The binder covers a surface where an exposed strand of the target runs beside a helix, with hydrophobic side chains between them and acidic ones around the rim. The target is a bacterial HicB family antitoxin from a type II toxin-antitoxin system, and the binder is a 124-residue nanobody.

Target sequence: MDRRTYTVLLEPDPERGGFTATVPAIPEVVTEGDDETHALAMAREAIELYLRYADEKGLPLPVEPEPFRLAVVEVNVEALAAAE

Starting nanobody: QVQLQESGGGLVQAGGSLKLSCTASGLTSSISAMGWFRQIARKKREFVASITRRSGRINYLDSVKGRFIISRDDAKNTLYLQMNSLKPEDTAVYYCAASPFANLLYDEDFYAYWGQGTQVTVSS

This is the structural model for those sequences.
């Protein structure tokens, strides 16, 4: 059994609820879920199908060699307001 | 773990219309998108149309644009394909398919679940 980890990005959908799920290491994988748990389950299923496709086609299997890092930056809103 | 069942195929004269249905059952929460493919004898299955479950994004094969309308009834877990202005070249076995992807929907390899197919025959 070969277990791999992939970072999944969950983008909330404020109009419909739920999330769009994307996978930075596998940009081809895009899916959707009704909530966070469901979106992660859909991402796992889509990743597994993609990896089988890649293996059958003789393509390199994507890897995520280092954990994805998240960061925040503070911006100056006064500069945006001055532009009005 | 998703079962798909097509219905509504049949024989129709050129210029006529048919409406195909596909009912999904089982673990339908595993579906991010559904689509229709068709197979003309001895050829690979050809993408016809797709619709994503949440975003409702629709794509069509160029040759059916303006004639075919894909739609979905979420409450009934049912996918439809309204086929208008039918031509003899639309004759095929039509397959319903479901995908965990919200993209790459033109490629049959990215659909995990398939119906048994329903025959559409368009006579001249």
């Amino acid at each position: 059994m070969d277990r791999r980890t992939y970072t999944v990005l969950l983008e909330p959908d404020p109009e419909r609820g739920g999330f769009t799920a994307t996978v930075p290491a596998i940009p081809e994988v895009v899916t959707e879920g009704d909530d966070e748990t469901h979106a992660l389950a859909m991402a796992r299923e889509a990743i597994e199908l993609y990896l089988r496709y890649a293996d059958e086609k003789g393509l390199p299997l994507p890897v995520e060699p280092e954990p994805f890092r998240l960061a925040v930056v503070e911006v100056n809103v006064e500069a945006l307001a001055a532009a009005e | 773990q998703v079962q798909l069942q097509e219905s509504g195929g049949g024989l129709v004269q050129a210029g006529g219309s048919l409406k195909l249905s596909c009912t999904a059952s089982g673990l339908t929460s595993s579906i991010s998108a559904m689509g229709w493919f068709r197979q003309i004898a001895r050829k690979k299955r050809e993408f016809v149309a797709s619709i994503t479950r949440r975003s409702g994004r629709i794509n069509y094969l160029d040759s059916v644009k303006g004639r075919f309308i894909i739609s979905r009834d979420d409450a009934k877990n049912t996918l439809y394909l309204q086929m208008n202005s039918l031509k003899p070249e639309d004759t095929a076995v039509y397959y319903c398919a479901a995908s965990p992807f919200a993209n790459l929907l033109y490629d049959e390899d990215f659909y995990a679940y398939w119906g048994q197919g329903t025959q559409v025959t368009v006579s001249s």

All structures and binding effects here are inferred by computation rather than observed. Numbering is sequential along each chain, without an antibody scheme.

At the start, the nanobody's CDR3 pairs with the target strand at V30 and T31 and spreads over the helix from E45 to K57. CDR2 meets target E32 to D34, while CDR1 reaches target T31, E32 and H38. Each step mutates the baseline, meaning the best design so far.

## Step 1: R54V and N103V

Would the variant with R54V and N103V be preferred over the baseline? No, the baseline is predicted to bind better. Binder R54 in CDR2 forms a salt bridge with target D34 and hydrogen bonds to nearby backbone, while binder N103 in CDR3 bonds to the backbone of target E28 and V30. Valine side chains can make neither kind of bond. The variant cannot be placed reliably, and each mutation's share is unknown.

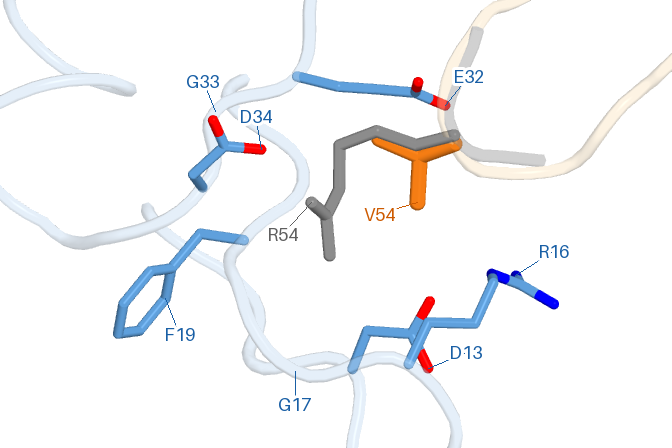
R54V laid onto the earlier design's pose, with the old side chain gray, the new one orange and target residues, including R16, E32 and D34, blue. Dashes in these pictures mark polar contacts in a single prediction; the text goes by what most predictions agree on, which may be fewer bonds.

## Step 2: R54H and D109L

Will the target be bound less tightly after R54H and D109L? Yes, less tightly, by prediction. Histidine is shorter than arginine and mostly uncharged. In CDR3, leucine removes the charge that binder D109 pairs with target K57 while resting against target Y53. Lost salt bridges may matter, but no dependable structure emerges to show this.

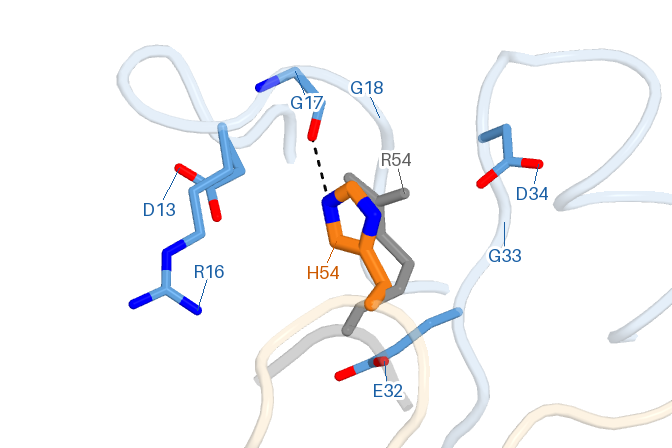
R54H near target R16, E32 and D34.

## Step 3: F101L

What is the predicted effect of F101L on binding? Positive, and large. Binder F101 in CDR3 sits between strand and helix, against target V29, A46, L49 and Y50. Leucine keeps only V29 and A46, so the contacts alone do not explain the gain. Perhaps a smaller, more flexible side chain lets the loop settle more comfortably. F101L enters the baseline.

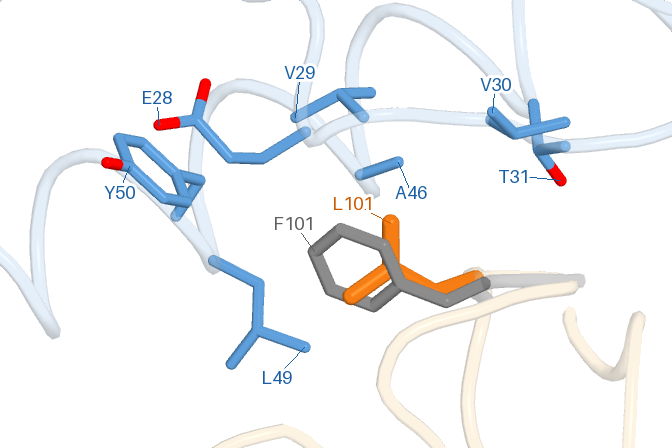
F101L among target V29, A46, L49 and Y50.

## Step 4: P100N and A102R

Do P100N and A102R leave binding intact? No, they greatly impair predicted binding. In CDR3, P100 lies against target E45, A46 and L49, and A102 pairs its backbone with target V30. The mutations replace a rigid ring with a polar group and put a long, charged chain beside the strand. Either could unsettle the loop, and the variant's position is uncertain.

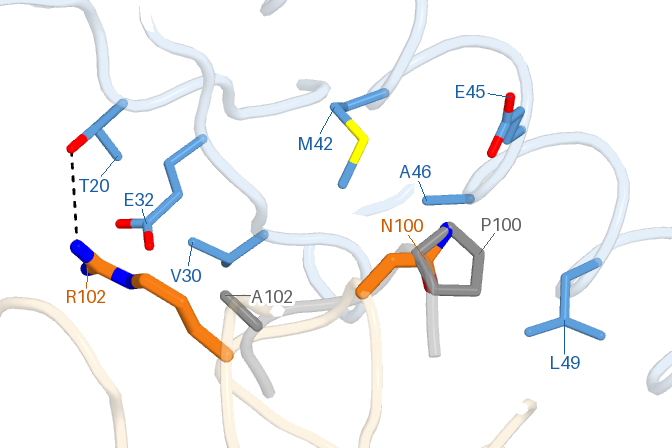
P100N and A102R with target V30, E32, E45, A46 and L49.

## Step 5: P100D and D109E

Could P100D and D109E give the binder a tighter hold? No, the modelled hold is much looser. D109E keeps the charge facing target K57 but lengthens its reach, while P100D puts an acid beside target E45. Repulsion and the loss of proline's packing are plausible causes, though there is no trustworthy complex to inspect.

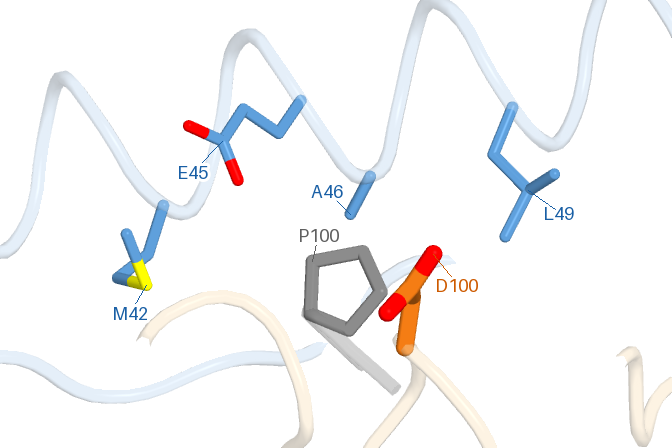
P100D beside target M42, E45, A46 and L49.

## Step 6: S30R

Does S30R impair binding? No, predicted binding stays about the same. Binder S30 in CDR1 hydrogen bonds to target E45, and arginine replaces that bond with a salt bridge and some packing. The cost of ordering and desolvating a long side chain may cancel the benefit. The baseline keeps serine.

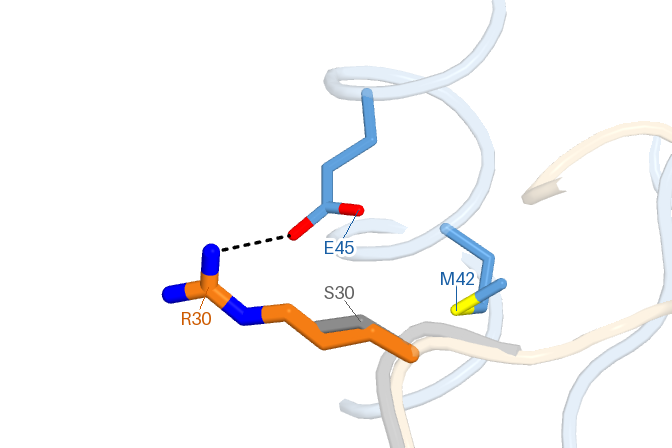
S30R near target M42 and E45.

## Step 7: A102V and F110L

Would the variant with A102V and F110L be preferred over the baseline? Yes, it is predicted to bind better. Binder V102 keeps the backbone pairing with target V30 and adds packing there, and its branched shape generally suits strands. Binder L110, also in CDR3, meets target Y50 and Y53 as phenylalanine does. Nearby, binder D107 gains packing and a hydrogen bond with target Y53. Both mutations carry forward, and their contributions cannot be separated.

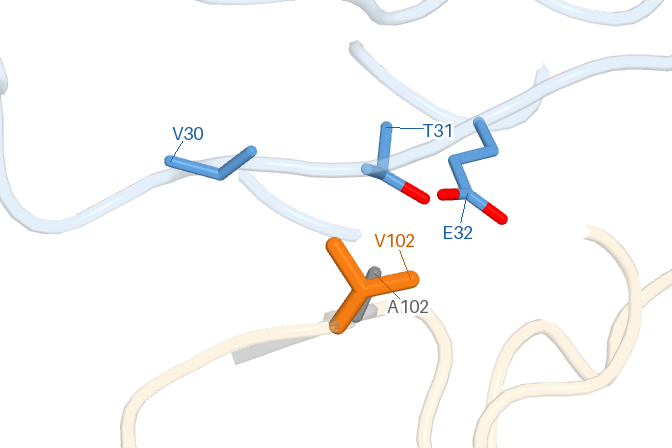
A102V along target V30, T31 and E32.

## Step 8: S99F and Y111L

Will the target be bound less tightly after S99F and Y111L? Yes, far less tightly in the model. Both original CDR3 residues only graze target L49, so their contacts do not explain the loss. They may help shape the loop, but the variant finds no convincing placement that could confirm it.

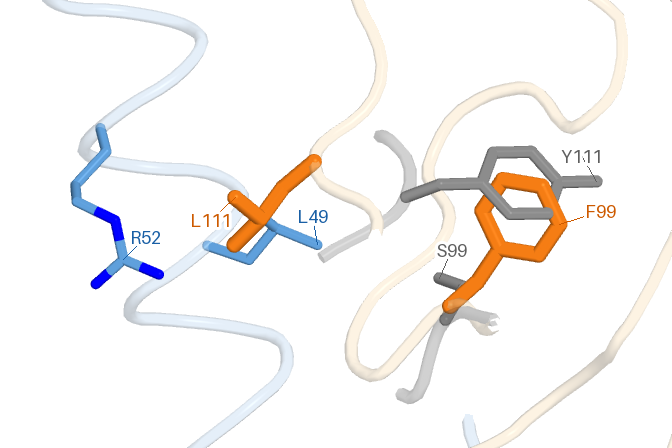
S99F and Y111L laid onto the earlier design's pose, near target L49 and R52.

## Step 9: R54H and Y113K

What is the predicted effect of R54H and Y113K? Neutral. Binder H54 loses the salt bridge to target D34, but leans on target R16 and E32 and still bonds to the G17 backbone. In CDR3, Y113 only brushes target E45, and lysine finds no lasting partner. Binder S30 also loses its bond to target E45. Neither mutation is kept. Tolerance of histidine here casts suspicion on D109L in step 2, although the baselines differ.

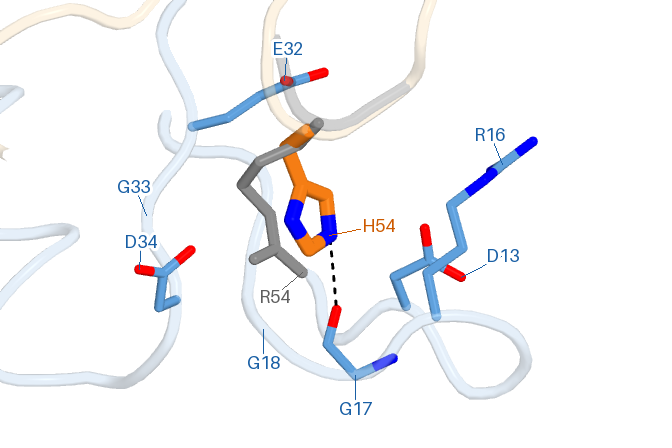
R54H with target R16, G17, E32 and D34.

## Step 10: P100H and L101I

Do P100H and L101I leave binding intact? No, computed binding falls sharply. Histidine brings a larger, polar ring to proline's place on the target helix, while isoleucine reshapes the side chain facing target V29 and A46. Either could spoil a close fit, and the new contacts cannot be assigned reliably.

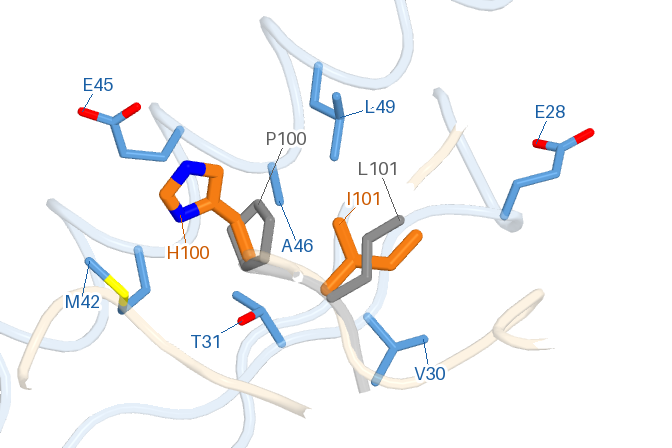
P100H and L101I near target T31, E45, A46 and L49.

## Step 11: V102I and L110V

Could V102I and L110V tighten the binder's hold? No, a much looser hold is predicted. Binder I102 makes the same strand contacts as valine, whereas the shorter V110 keeps target Y53 but loses Y50. Binder L104 picks up contact with target Y50 without rescuing the design. Reduced reach at position 110 is a likely factor, though extra bulk at 102 may contribute.

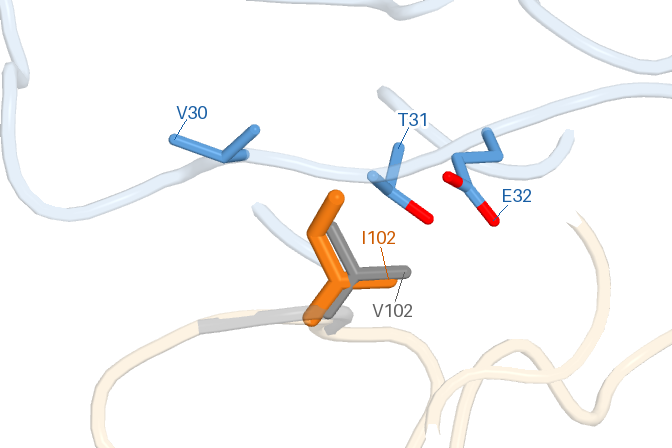
V102I along target V30, T31 and E32.

## Step 12: R53K and P100W

Do R53K and P100W impair binding? Yes, predicted binding is severely impaired. Binder R53 in CDR2 forms a salt bridge with target D34, which lysine could in principle preserve. Replacing compact proline with tryptophan against the target helix is the more drastic change, but with the variant's binding geometry unresolved, blaming it remains an inference.

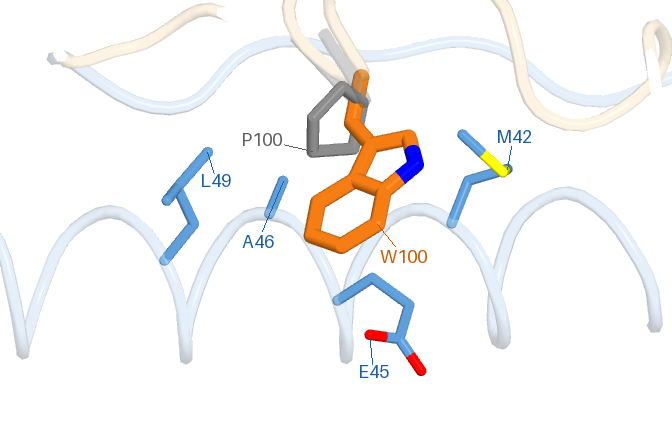
P100W beside target M42, E45, A46 and L49.

## Step 13: S30R

Would S30R be preferred now that the baseline carries V102 and L110? No, neither design is predicted to bind better. Arginine again trades a hydrogen bond for a salt bridge with target E45, and binder Y113 gains a hydrogen bond to the same glutamate. Extra polar contacts here seem to add little, and serine stays.

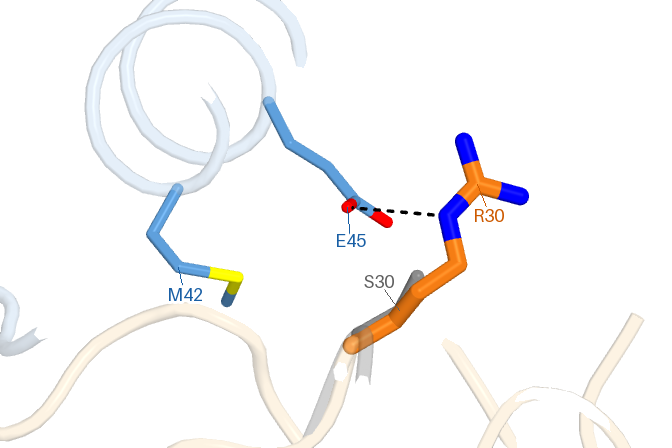
S30R beside target M42 and E45.

## Step 14: L110A

Will the target be bound less tightly after L110A? Yes, much weaker binding is expected. Leucine rests against target Y50 and Y53, whereas alanine merely skims L49 and Y53. Neighbouring contacts shift, including a new salt bridge from binder D107 to target K57, without compensating. This single mutation suggests that the target's tyrosines need a sizeable hydrophobic partner, consistent with step 11.

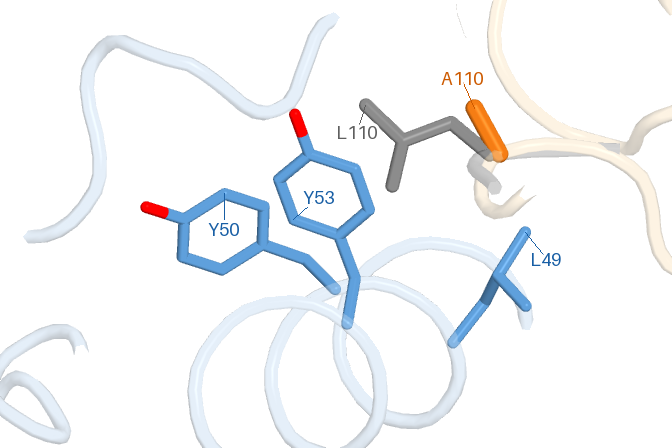
L110A facing target L49, Y50 and Y53.

## Step 15: A112K

What is the computed effect of A112K on binding? Neutral. Binder A112 in CDR3 has only glancing contact with target L49. Lysine reaches target E45 to form a salt bridge, while binder S30 loses its hydrogen bond there. One interaction may simply replace the other, and the baseline is unchanged.

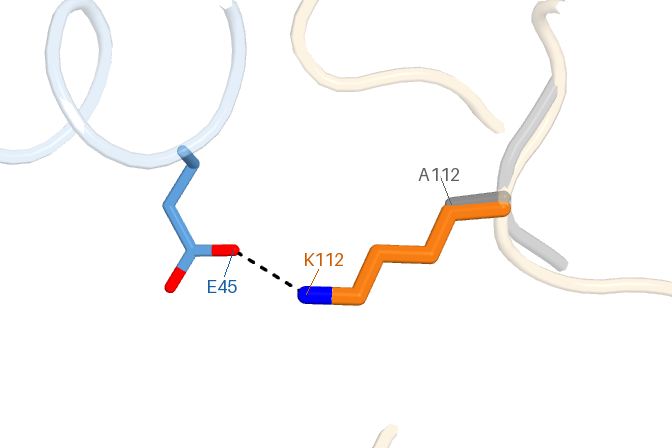
A112K near target E45.

## Step 16: L101I

Does L101I alone leave binding intact? No, it greatly weakens predicted binding. Leucine touches both target V29 on the strand and A46 on the helix, while isoleucine keeps only V29. The side chains are equal in size, so shape probably matters: branching next to the backbone seems to suit this gap poorly. This mutation could also account for the loss in step 10.

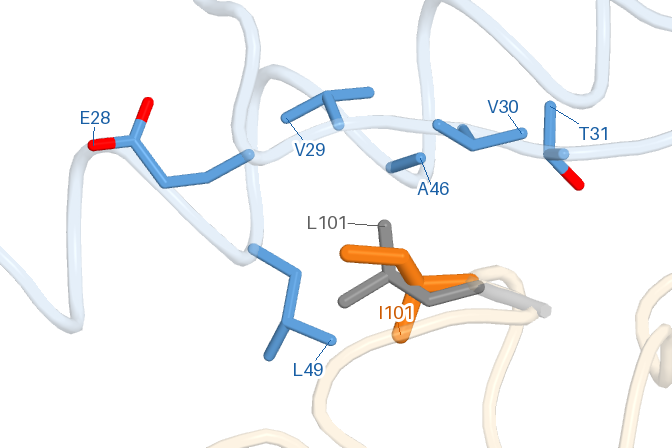
L101I among target V29, A46 and L49.

## Step 17: S29F and S32A

Could S29F and S32A in CDR1 give the binder a tighter hold? Yes, the modelled hold is tighter. Binder F29 has no persistent target contact, and the backbone bond to target H38 passes from binder S29 to S30, which releases target E45. Binder A32 gives up serine's hydrogen bond to target T31 and lightly touches T31, E32 and M42. Elsewhere, binder R54 gains packing with target D34, and binder Y113 bonds to target E45. The benefit may come indirectly from a reseated loop, with neither mutation isolated. Both join the baseline.

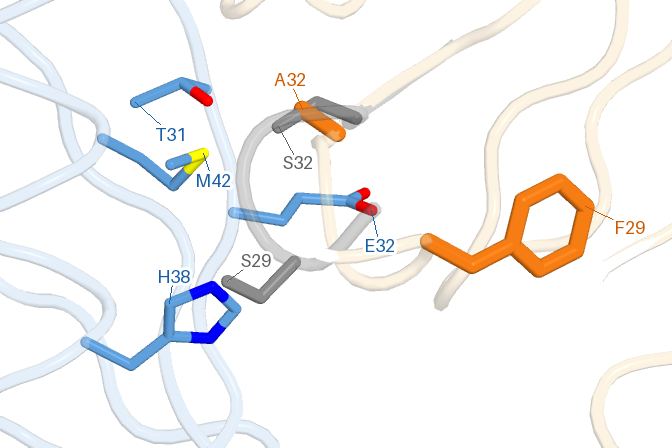
S29F and S32A with target T31, E32, H38 and M42.

## Step 18: A32H and P100Y

Do A32H and P100Y impair binding? Yes, the predicted loss is large. Binder H32 presses against target E32 and G33. Binder Y100 keeps the backbone bond to target T31, but its packing shifts from target L49 to M42. Meanwhile, binder L101 loses target V29, and the hydrogen bonds from binder S30 to target H38 and binder Y113 to target E45 disappear. The larger rings may gain their contacts by displacing their neighbours.

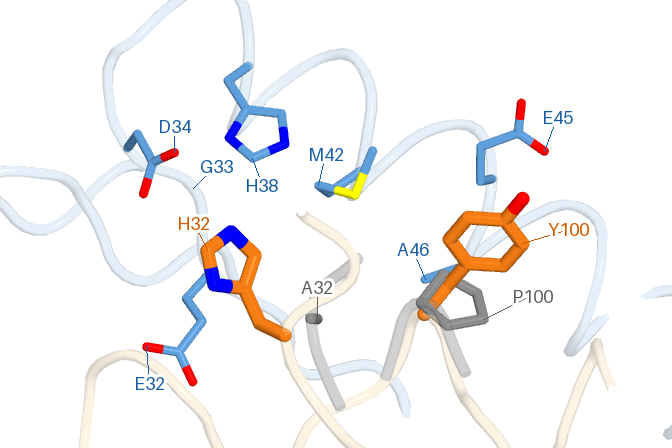
A32H and P100Y near target E32, G33, M42, E45 and A46.

## What this target wants from a binder

The best design comes from step 17. It carries S29F, S32A, F101L, A102V and F110L, and is predicted to bind far better than the start.

Final nanobody: QVQLQESGGGLVQAGGSLKLSCTASGLTFSIAAMGWFRQIARKKREFVASITRRSGRINYLDSVKGRFIISRDDAKNTLYLQMNSLKPEDTAVYYCAASPLVNLLYDEDLYAYWGQGTQVTVSS

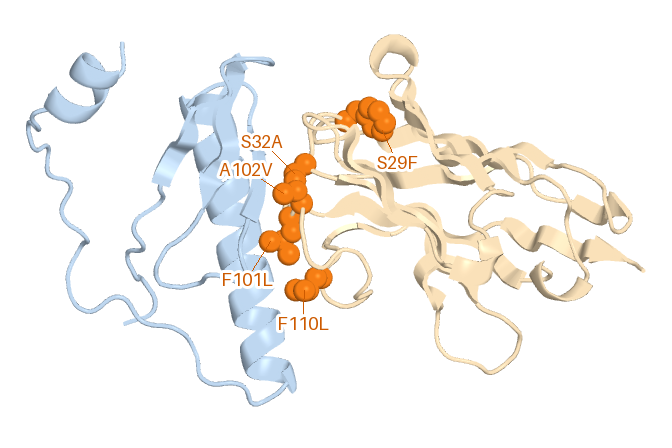
The whole final complex, with the target pale blue, the binder pale orange and side chains that differ from the start as orange spheres.

The predictions favor a CDR3 whose hydrophobic side chains closely fit the strand and helix. The clearest evidence is at binder position 101, where leucine outperforms both phenylalanine and isoleucine between target V29 and A46, and at 110, where leucine covers target Y50 and Y53 and alanine falls short. Valine at 102, favored together with L110, preserves backbone pairing with target V30. Proline at 100 is worth keeping: every variant replacing it fares far worse in prediction, although each carries another mutation.

Around this core, the favored design keeps polar partners: binder R53 and R54 for target D34, binder S55 for target E32, binder N103 for the target backbone, and binder D107 and D109 for target Y53 and K57. Histidine can be tolerated at 54, and CDR1 benefits from F29 and A32 as a pair.

The predictions argue against reshaping L101, shortening L110, placing large rings at both 32 and 100, or assuming that lightly contacting residues such as S99 and Y111 are free to change. Added salt bridges to target E45 bring no predicted gain.